# Substitutions in a nanobody against acetolactate synthase 2 small subunit

The target is the acetolactate synthase 2 small subunit from Alteromonadaceae.

Target sequence: MNYQIDLLLADQPAVLERVLQTTRYRGFRINQLNMQPTASQLKVSMQVYGKQPINILTTQLHKLYDLASLECQAQQNSTLGRRSLAAQTLPKTA

Starting nanobody, numbered sequentially along the chain: DVQLQESGGGSVQAGGSLTLSCTASGLSFILPSMGWYRQAPGKERELIATILGKRTITYKDSVQGRFIITRDNTGDNTKSTVTLQMNRLKPEDTAVYYCNTRSVFRDVETWGQGTRVTVSS

Backbone model:
Amino acid sequence: MNYQIDLLLADQPAVLERVLQTTRYRGFRINQLNMQPTASQLKVSMQVYGKQPINILTTQLHKLYDLASLECQAQQNSTLGRRSLAAQTLPKTA
Amino acid sequence: DVQLQESGGGSVQAGGSLTLSCTASGLSFILPSMGWYRQAPGKERELIATILGKRTITYKDSVQGRFIITRDNTGDNTKSTVTLQMNRLKPEDTAVYYCNTRSVFRDVETWGQGTRVTVSS
């Protein structure tokens, strides 16, 4: 099952690493990750895959210090496959 | 996707207190930004208090020290409840009070139905 997880956290040392550690420890694979600093905060957007119930991960993310906002949405696999092909053709300008 | 349930409005004499409550729920909605607005007759809706995360709070100057917003940070992350304790109420606090949530990621707001507060002198 694929999920989109969005977090807003205080921008402190190792906060991203803590998000990643929590995700890996709960058995979810990270397929995509985007991080964007904004003022004194860090936006983290990640797509995760796992067979376990997502609440195992979201409950632990909710406990992070400095968490300002958290959202989680399930994603449809068929839509993801089609959009992934289109996105692969864009990075030629890197 | 997000559902808001407001409660706690009513009538009170000046100097009295009321407590408003708002519960946000939704399958994808775990720790929302939440706030309280009010709209007096013939006036625009105004922001009076916000809470971001667990303890980052702002107040409008006219309610600072009289109103207290709190958030229940316990256990159940399928719901988020905020409470507005309104003390030392004045006739000018008479308004319809609205709970609001905002997705900081999608820039989408959800509003409650509004709760009437009447303060008589």

Every structure and binding outcome described here comes from computation rather than experiment.

## S33→L

S33, in the nanobody's CDR1, has no steady contact with the target. Replacing it with leucine is predicted to be advantageous, and this mutant becomes the best design so far.

L33 grazes target S69, while nanobody V104 gains a backbone hydrogen bond to target K43. With so little direct contact, the larger side chain may help by settling the neighboring loops.

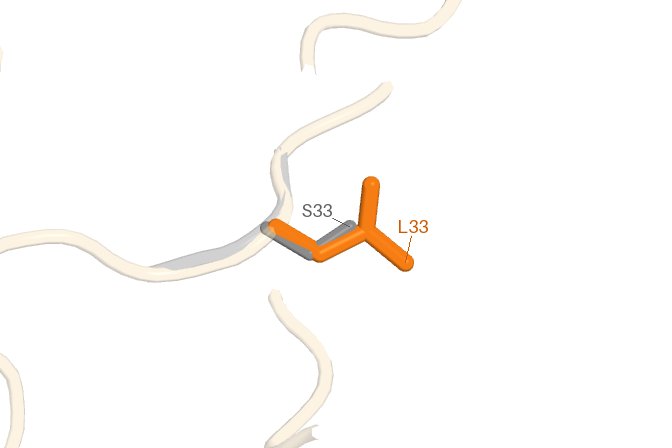
S33→L, with the old binder laid onto the new pose, the old side chain gray and the new one orange; target residues, blue in other close-ups, are too distant to appear. The close-ups each come from a single predicted structure, whose polar contacts are dashed; the discussion ignores those that don't recur across predictions.

## L31→Y

L31 in CDR1 lies against target H62, L67, S69 and L70, and its backbone hydrogen-bonds to S69 and L70. Tyrosine here is predicted to be severely damaging, so leucine stays.

The mutant cannot be placed reliably on the target. A large, rigid ring may not fit where the two backbones approach so closely.

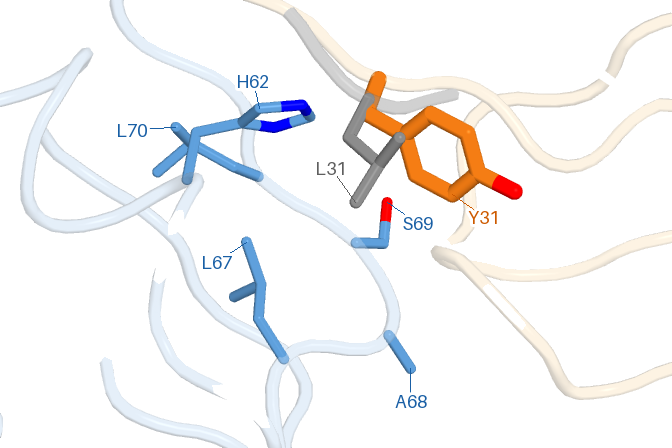
L31→Y with target H62, L67, A68, S69 and L70.

## F105→I

Isoleucine replaces F105, a CDR3 residue that spans target strand residues D6, L7, L8, S69 and E71. The change is predicted to be highly damaging and is discarded.

No dependable binding pose emerges. A shorter, branched side chain probably cannot cover the same surface as a flat ring, even though both are hydrophobic.

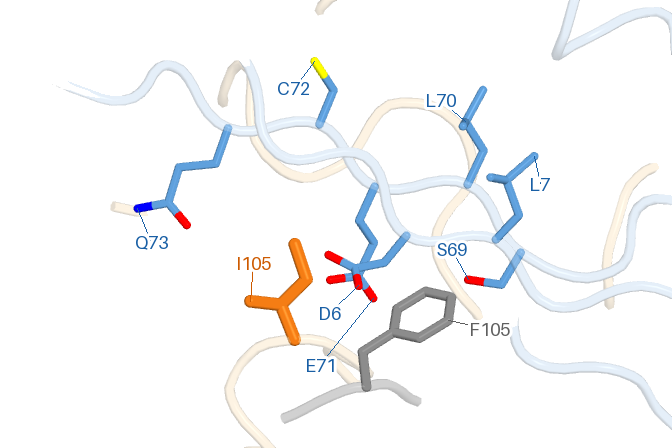
F105→I with target D6, L7 and S69 through Q73.

## V104→P

In CDR3, V104 touches target L8 and makes a backbone hydrogen bond to target K43. The prediction for proline is that it is damaging, and valine is retained.

P104 keeps both contacts and adds target S69, while nanobody I30 reaches target C72. These contacts do not explain the setback, though proline's constrained backbone might strain the loop.

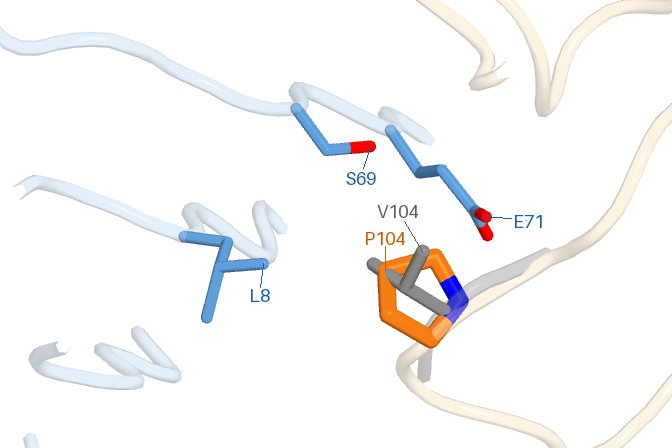
V104→P with target L8, S69 and E71.

## F105→N

This mutant puts asparagine in place of the CDR3 ring that covers target D6, L7, L8, S69 and E71. It is predicted to be strongly damaging, so F105 remains.

As with isoleucine, the modelled complex is too uncertain to interpret. Neither a polar nor an aliphatic replacement serves, suggesting that the ring's size and shape matter.

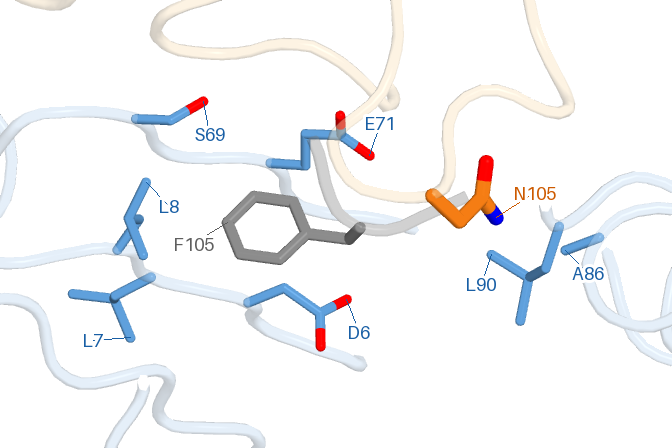
F105→N laid onto the earlier design's pose, with target residues including D6, L7, L8, S69 and E71.

## L52→F

L52 in CDR2 rests against target A68. Enlarging it to phenylalanine is predicted to be damaging, and the substitution is dropped.

F52 touches target L8 as well as A68. Target K43 gains contact with nanobody F105 but loses its hydrogen bond to the V104 backbone. The added bulk may disturb how CDR3 sits nearby.

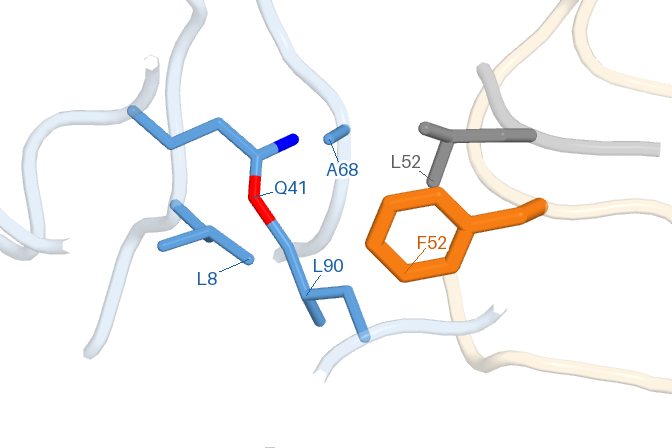
L52→F with target L8, Q41, A68 and L90.

## S28→N

S28 in CDR1 touches target Q73 and shares a backbone-to-backbone hydrogen bond with target C72. Asparagine is predicted to be tolerated, with essentially no change, so the best design so far keeps serine.

N28 makes the same contacts. The hydrogen bond uses only main-chain atoms, which probably lets one small polar side chain stand in for another.

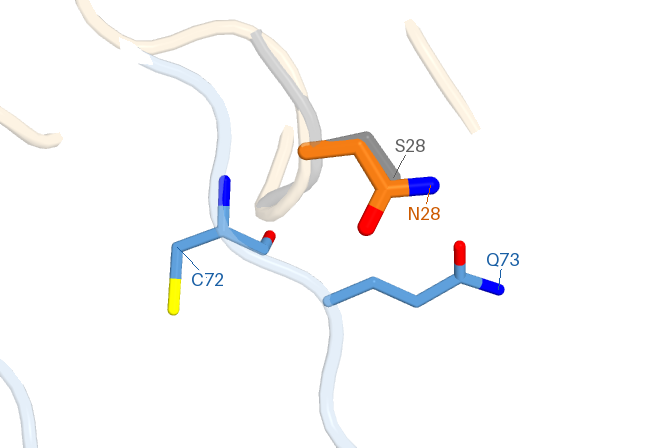
S28→N with target C72 and Q73.

## S28→G

Glycine removes the side chain from the same serine, which contacts target Q73 and pairs with the C72 backbone. This substitution is predicted to be highly advantageous, and it joins S33→L in the best design so far.

G28 keeps the C72 bond and gives up the Q73 contact. The contacts alone do not account for the gain. Glycine can adopt backbone angles that are costly for other residues, so it may let CDR1 meet the target strand with less strain.

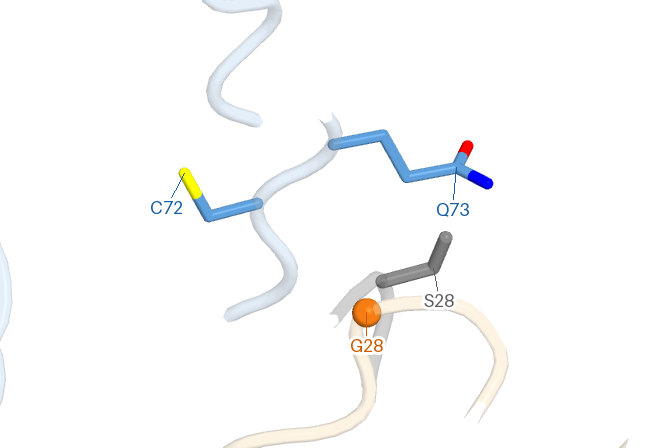
S28→G with target C72 and Q73.

## S103→Y

S103 in CDR3 hydrogen-bonds to target E71. Against the best design so far, tyrosine is predicted to be severely damaging and is not kept.

Y103 leans on E71 without the hydrogen bond, and the nanobody shifts. Its F29 moves from target E71 to I54, N55 and T58, its G28 loses the bond to target C72, and its I30 leaves target T58. Tyrosine's hydroxyl probably sits too far out to replace serine's without displacing the binder.

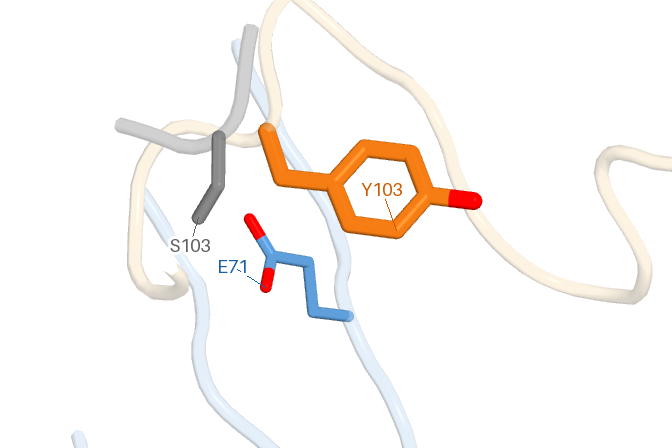
S103→Y with target E71.

## R106→K

R106 in CDR3 forms a salt bridge with target E71 and a hydrogen bond with target Q73. Exchanging it for lysine is predicted to be very damaging, so arginine stays.

K106 retains the Q73 bond but not the salt bridge, and nanobody L31 loses its packing against target L70. Arginine's broad guanidinium group can probably serve two partners in a way that lysine's single amine cannot here.

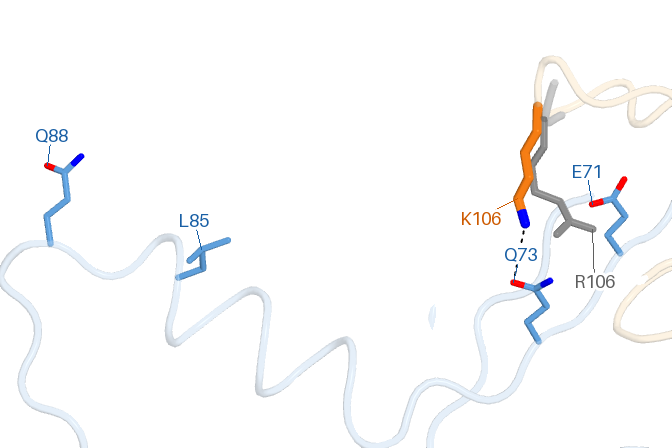
R106→K with target E71, Q73, L85 and Q88.

## F29→H

Histidine replaces F29, a CDR1 residue lying against target E71. The predicted effect is strongly damaging, and the mutant is set aside.

H29 only brushes target L70 and E71, and nanobody R106 loses its bond to target Q73. The smaller, more polar ring may give less support to the contacts around E71.

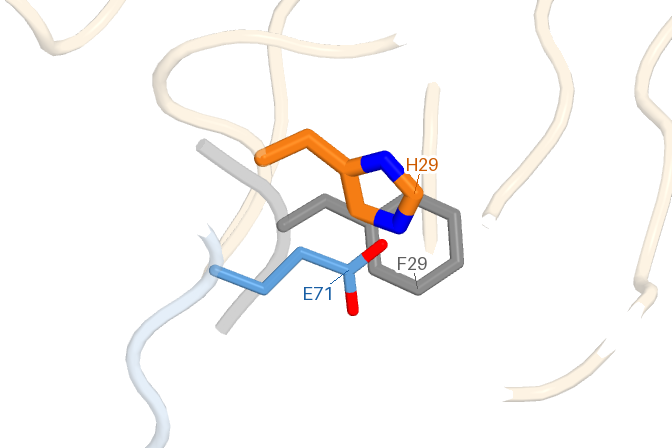
F29→H with target E71.

## G28→R

G28 in CDR1 meets the target only through its backbone bond with C72. Arginine at this position is predicted to be highly damaging, so glycine is carried forward.

R28 preserves that bond and adds one to target Q73. However, nanobody R106 loses its own bond to Q73, and framework residue N77 loses one to target T59. A long side chain may compete with existing contacts while also sacrificing glycine's flexibility.

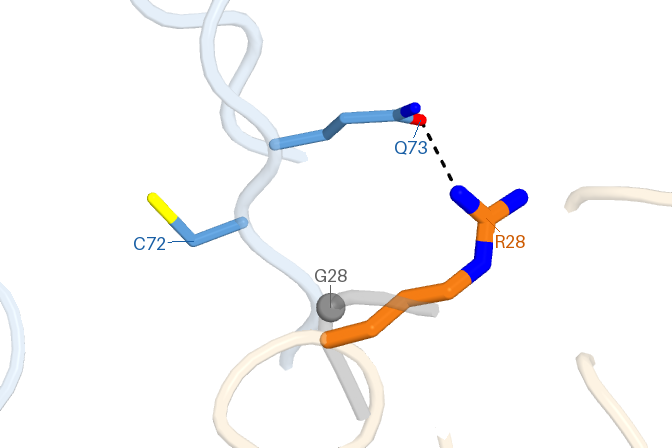
G28→R with target C72 and Q73.

## R55→G

R55 in CDR2 lies along target loop residue Y65 and hydrogen-bonds to its backbone. Trimming it to glycine is predicted to be severely damaging, and R55 is retained.

G55 has no lasting target contact, the pose moves, and nanobody R106 loses its bond to target Q73. The arginine likely anchors this edge of the interface.

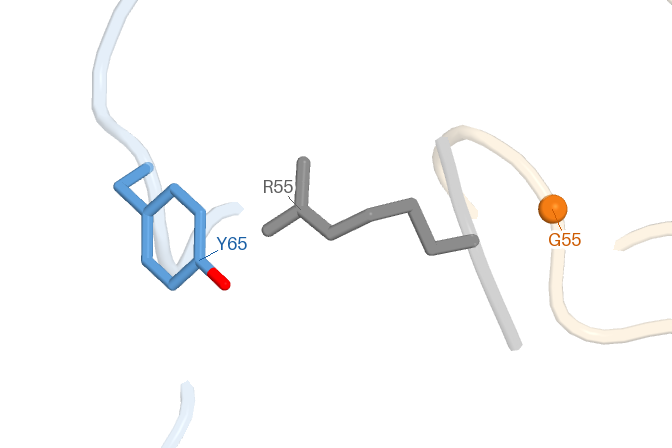
R55→G with target Y65.

## V104→L

In the best design so far, V104 of CDR3 contacts only target L8. The longer leucine is predicted to be damaging and is not adopted.

L104 makes only glancing contact with target L8, S69 and E71, while nanobody F105 picks up target K43. Together with the proline result, this suggests that valine's shape and backbone preferences suit the loop.

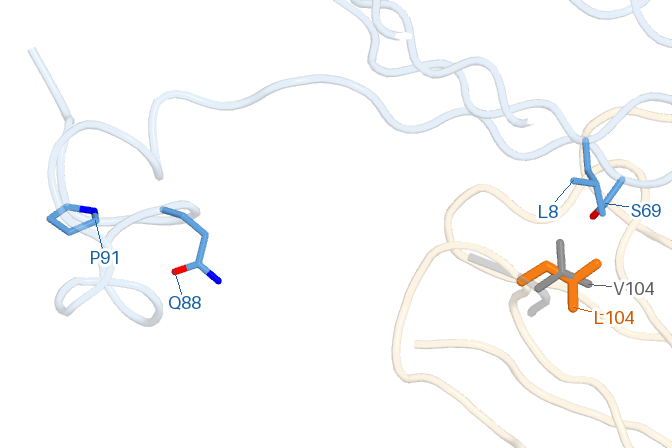
V104→L with target L8, S69, Q88 and P91.

## L31→I

L31 in CDR1 now nestles against target L67, S69 and L70, with backbone hydrogen bonds to the last two. Its isomer isoleucine is predicted to be very damaging, so leucine remains.

I31 keeps all of these contacts and adds target H62. Nanobody N77 gains a bond to target T58, but R55 loses its bond to the target Y65 backbone. Branching closer to the main chain may nudge the binder enough to loosen that CDR2 anchor.

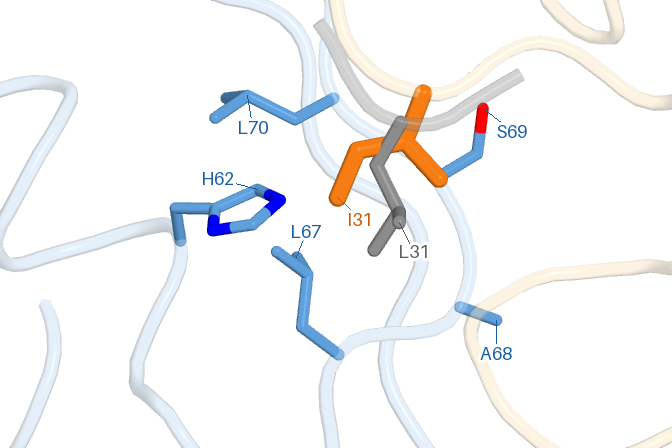
L31→I with target H62, L67, A68, S69 and L70.

## L27→P

L27 in CDR1 makes only faint contact with target Q73. Proline is predicted to be strongly damaging and is rejected.

P27 has no steady target contact, and nanobody R106 loses its bond to Q73. Nanobody L31, N77 and F105 gain contacts with target H62, T58 and K43, respectively, without making up the loss. Proline may restrict the backbone just beside G28, where freedom appears useful.

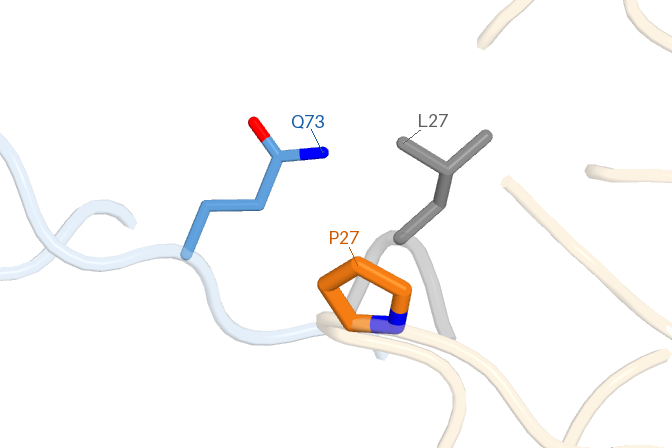
L27→P with target Q73.

## S33→L + S28→G

The best design overall carries S33→L + S28→G. Together, these substitutions are predicted to be highly advantageous relative to the starting nanobody, and the interface is modelled with confidence.

Final sequence: DVQLQESGGGSVQAGGSLTLSCTASGLGFILPLMGWYRQAPGKERELIATILGKRTITYKDSVQGRFIITRDNTGDNTKSTVTLQMNRLKPEDTAVYYCNTRSVFRDVETWGQGTRVTVSS

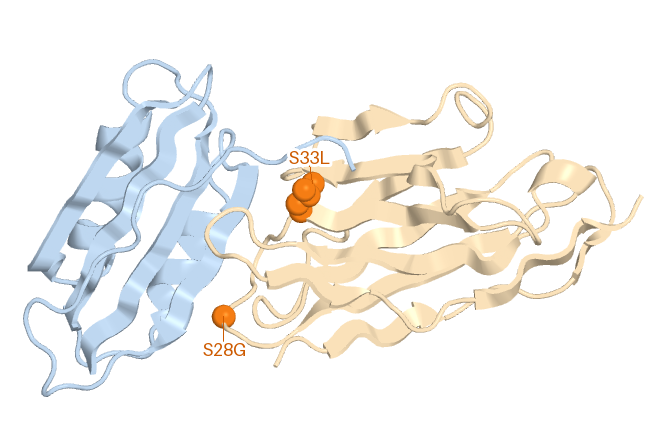
The whole final complex, with the target pale blue, the nanobody pale orange and the changes S33→L + S28→G as orange spheres.

## What this target wants from a binder

The predictions favor a binder that hydrogen-bonds backbone to backbone with the target strand from A68 to C72. Nanobody G28 pairs with target C72, I30 and L31 with target L70, and G53 with target A68. Among the residues tried, glycine does best at nanobody position 28 and leucine at 31 and 33.

In CDR3, the models favor aromatic F105 across target D6, L7, L8, S69 and E71, with compact V104 beside target L8. Target E71 is best served by a small hydrogen-bonding serine at 103, arginine at 106 and the phenyl ring of CDR1's F29. In CDR2, leucine at 52 suits target A68, and arginine at 55 holds target Y65. Nanobody K54 and N77 contact the target helix around H62, but their alternatives are untested.

The predictions argue against proline at 27 or 104, bulkier side chains at 28, 31, 52, 103 or 104, and loss of the phenyl rings at 29 and 105 or the arginines at 55 and 106. Even conservative substitutions can be costly in these models, and extra contacts alone do not mean stronger predicted binding.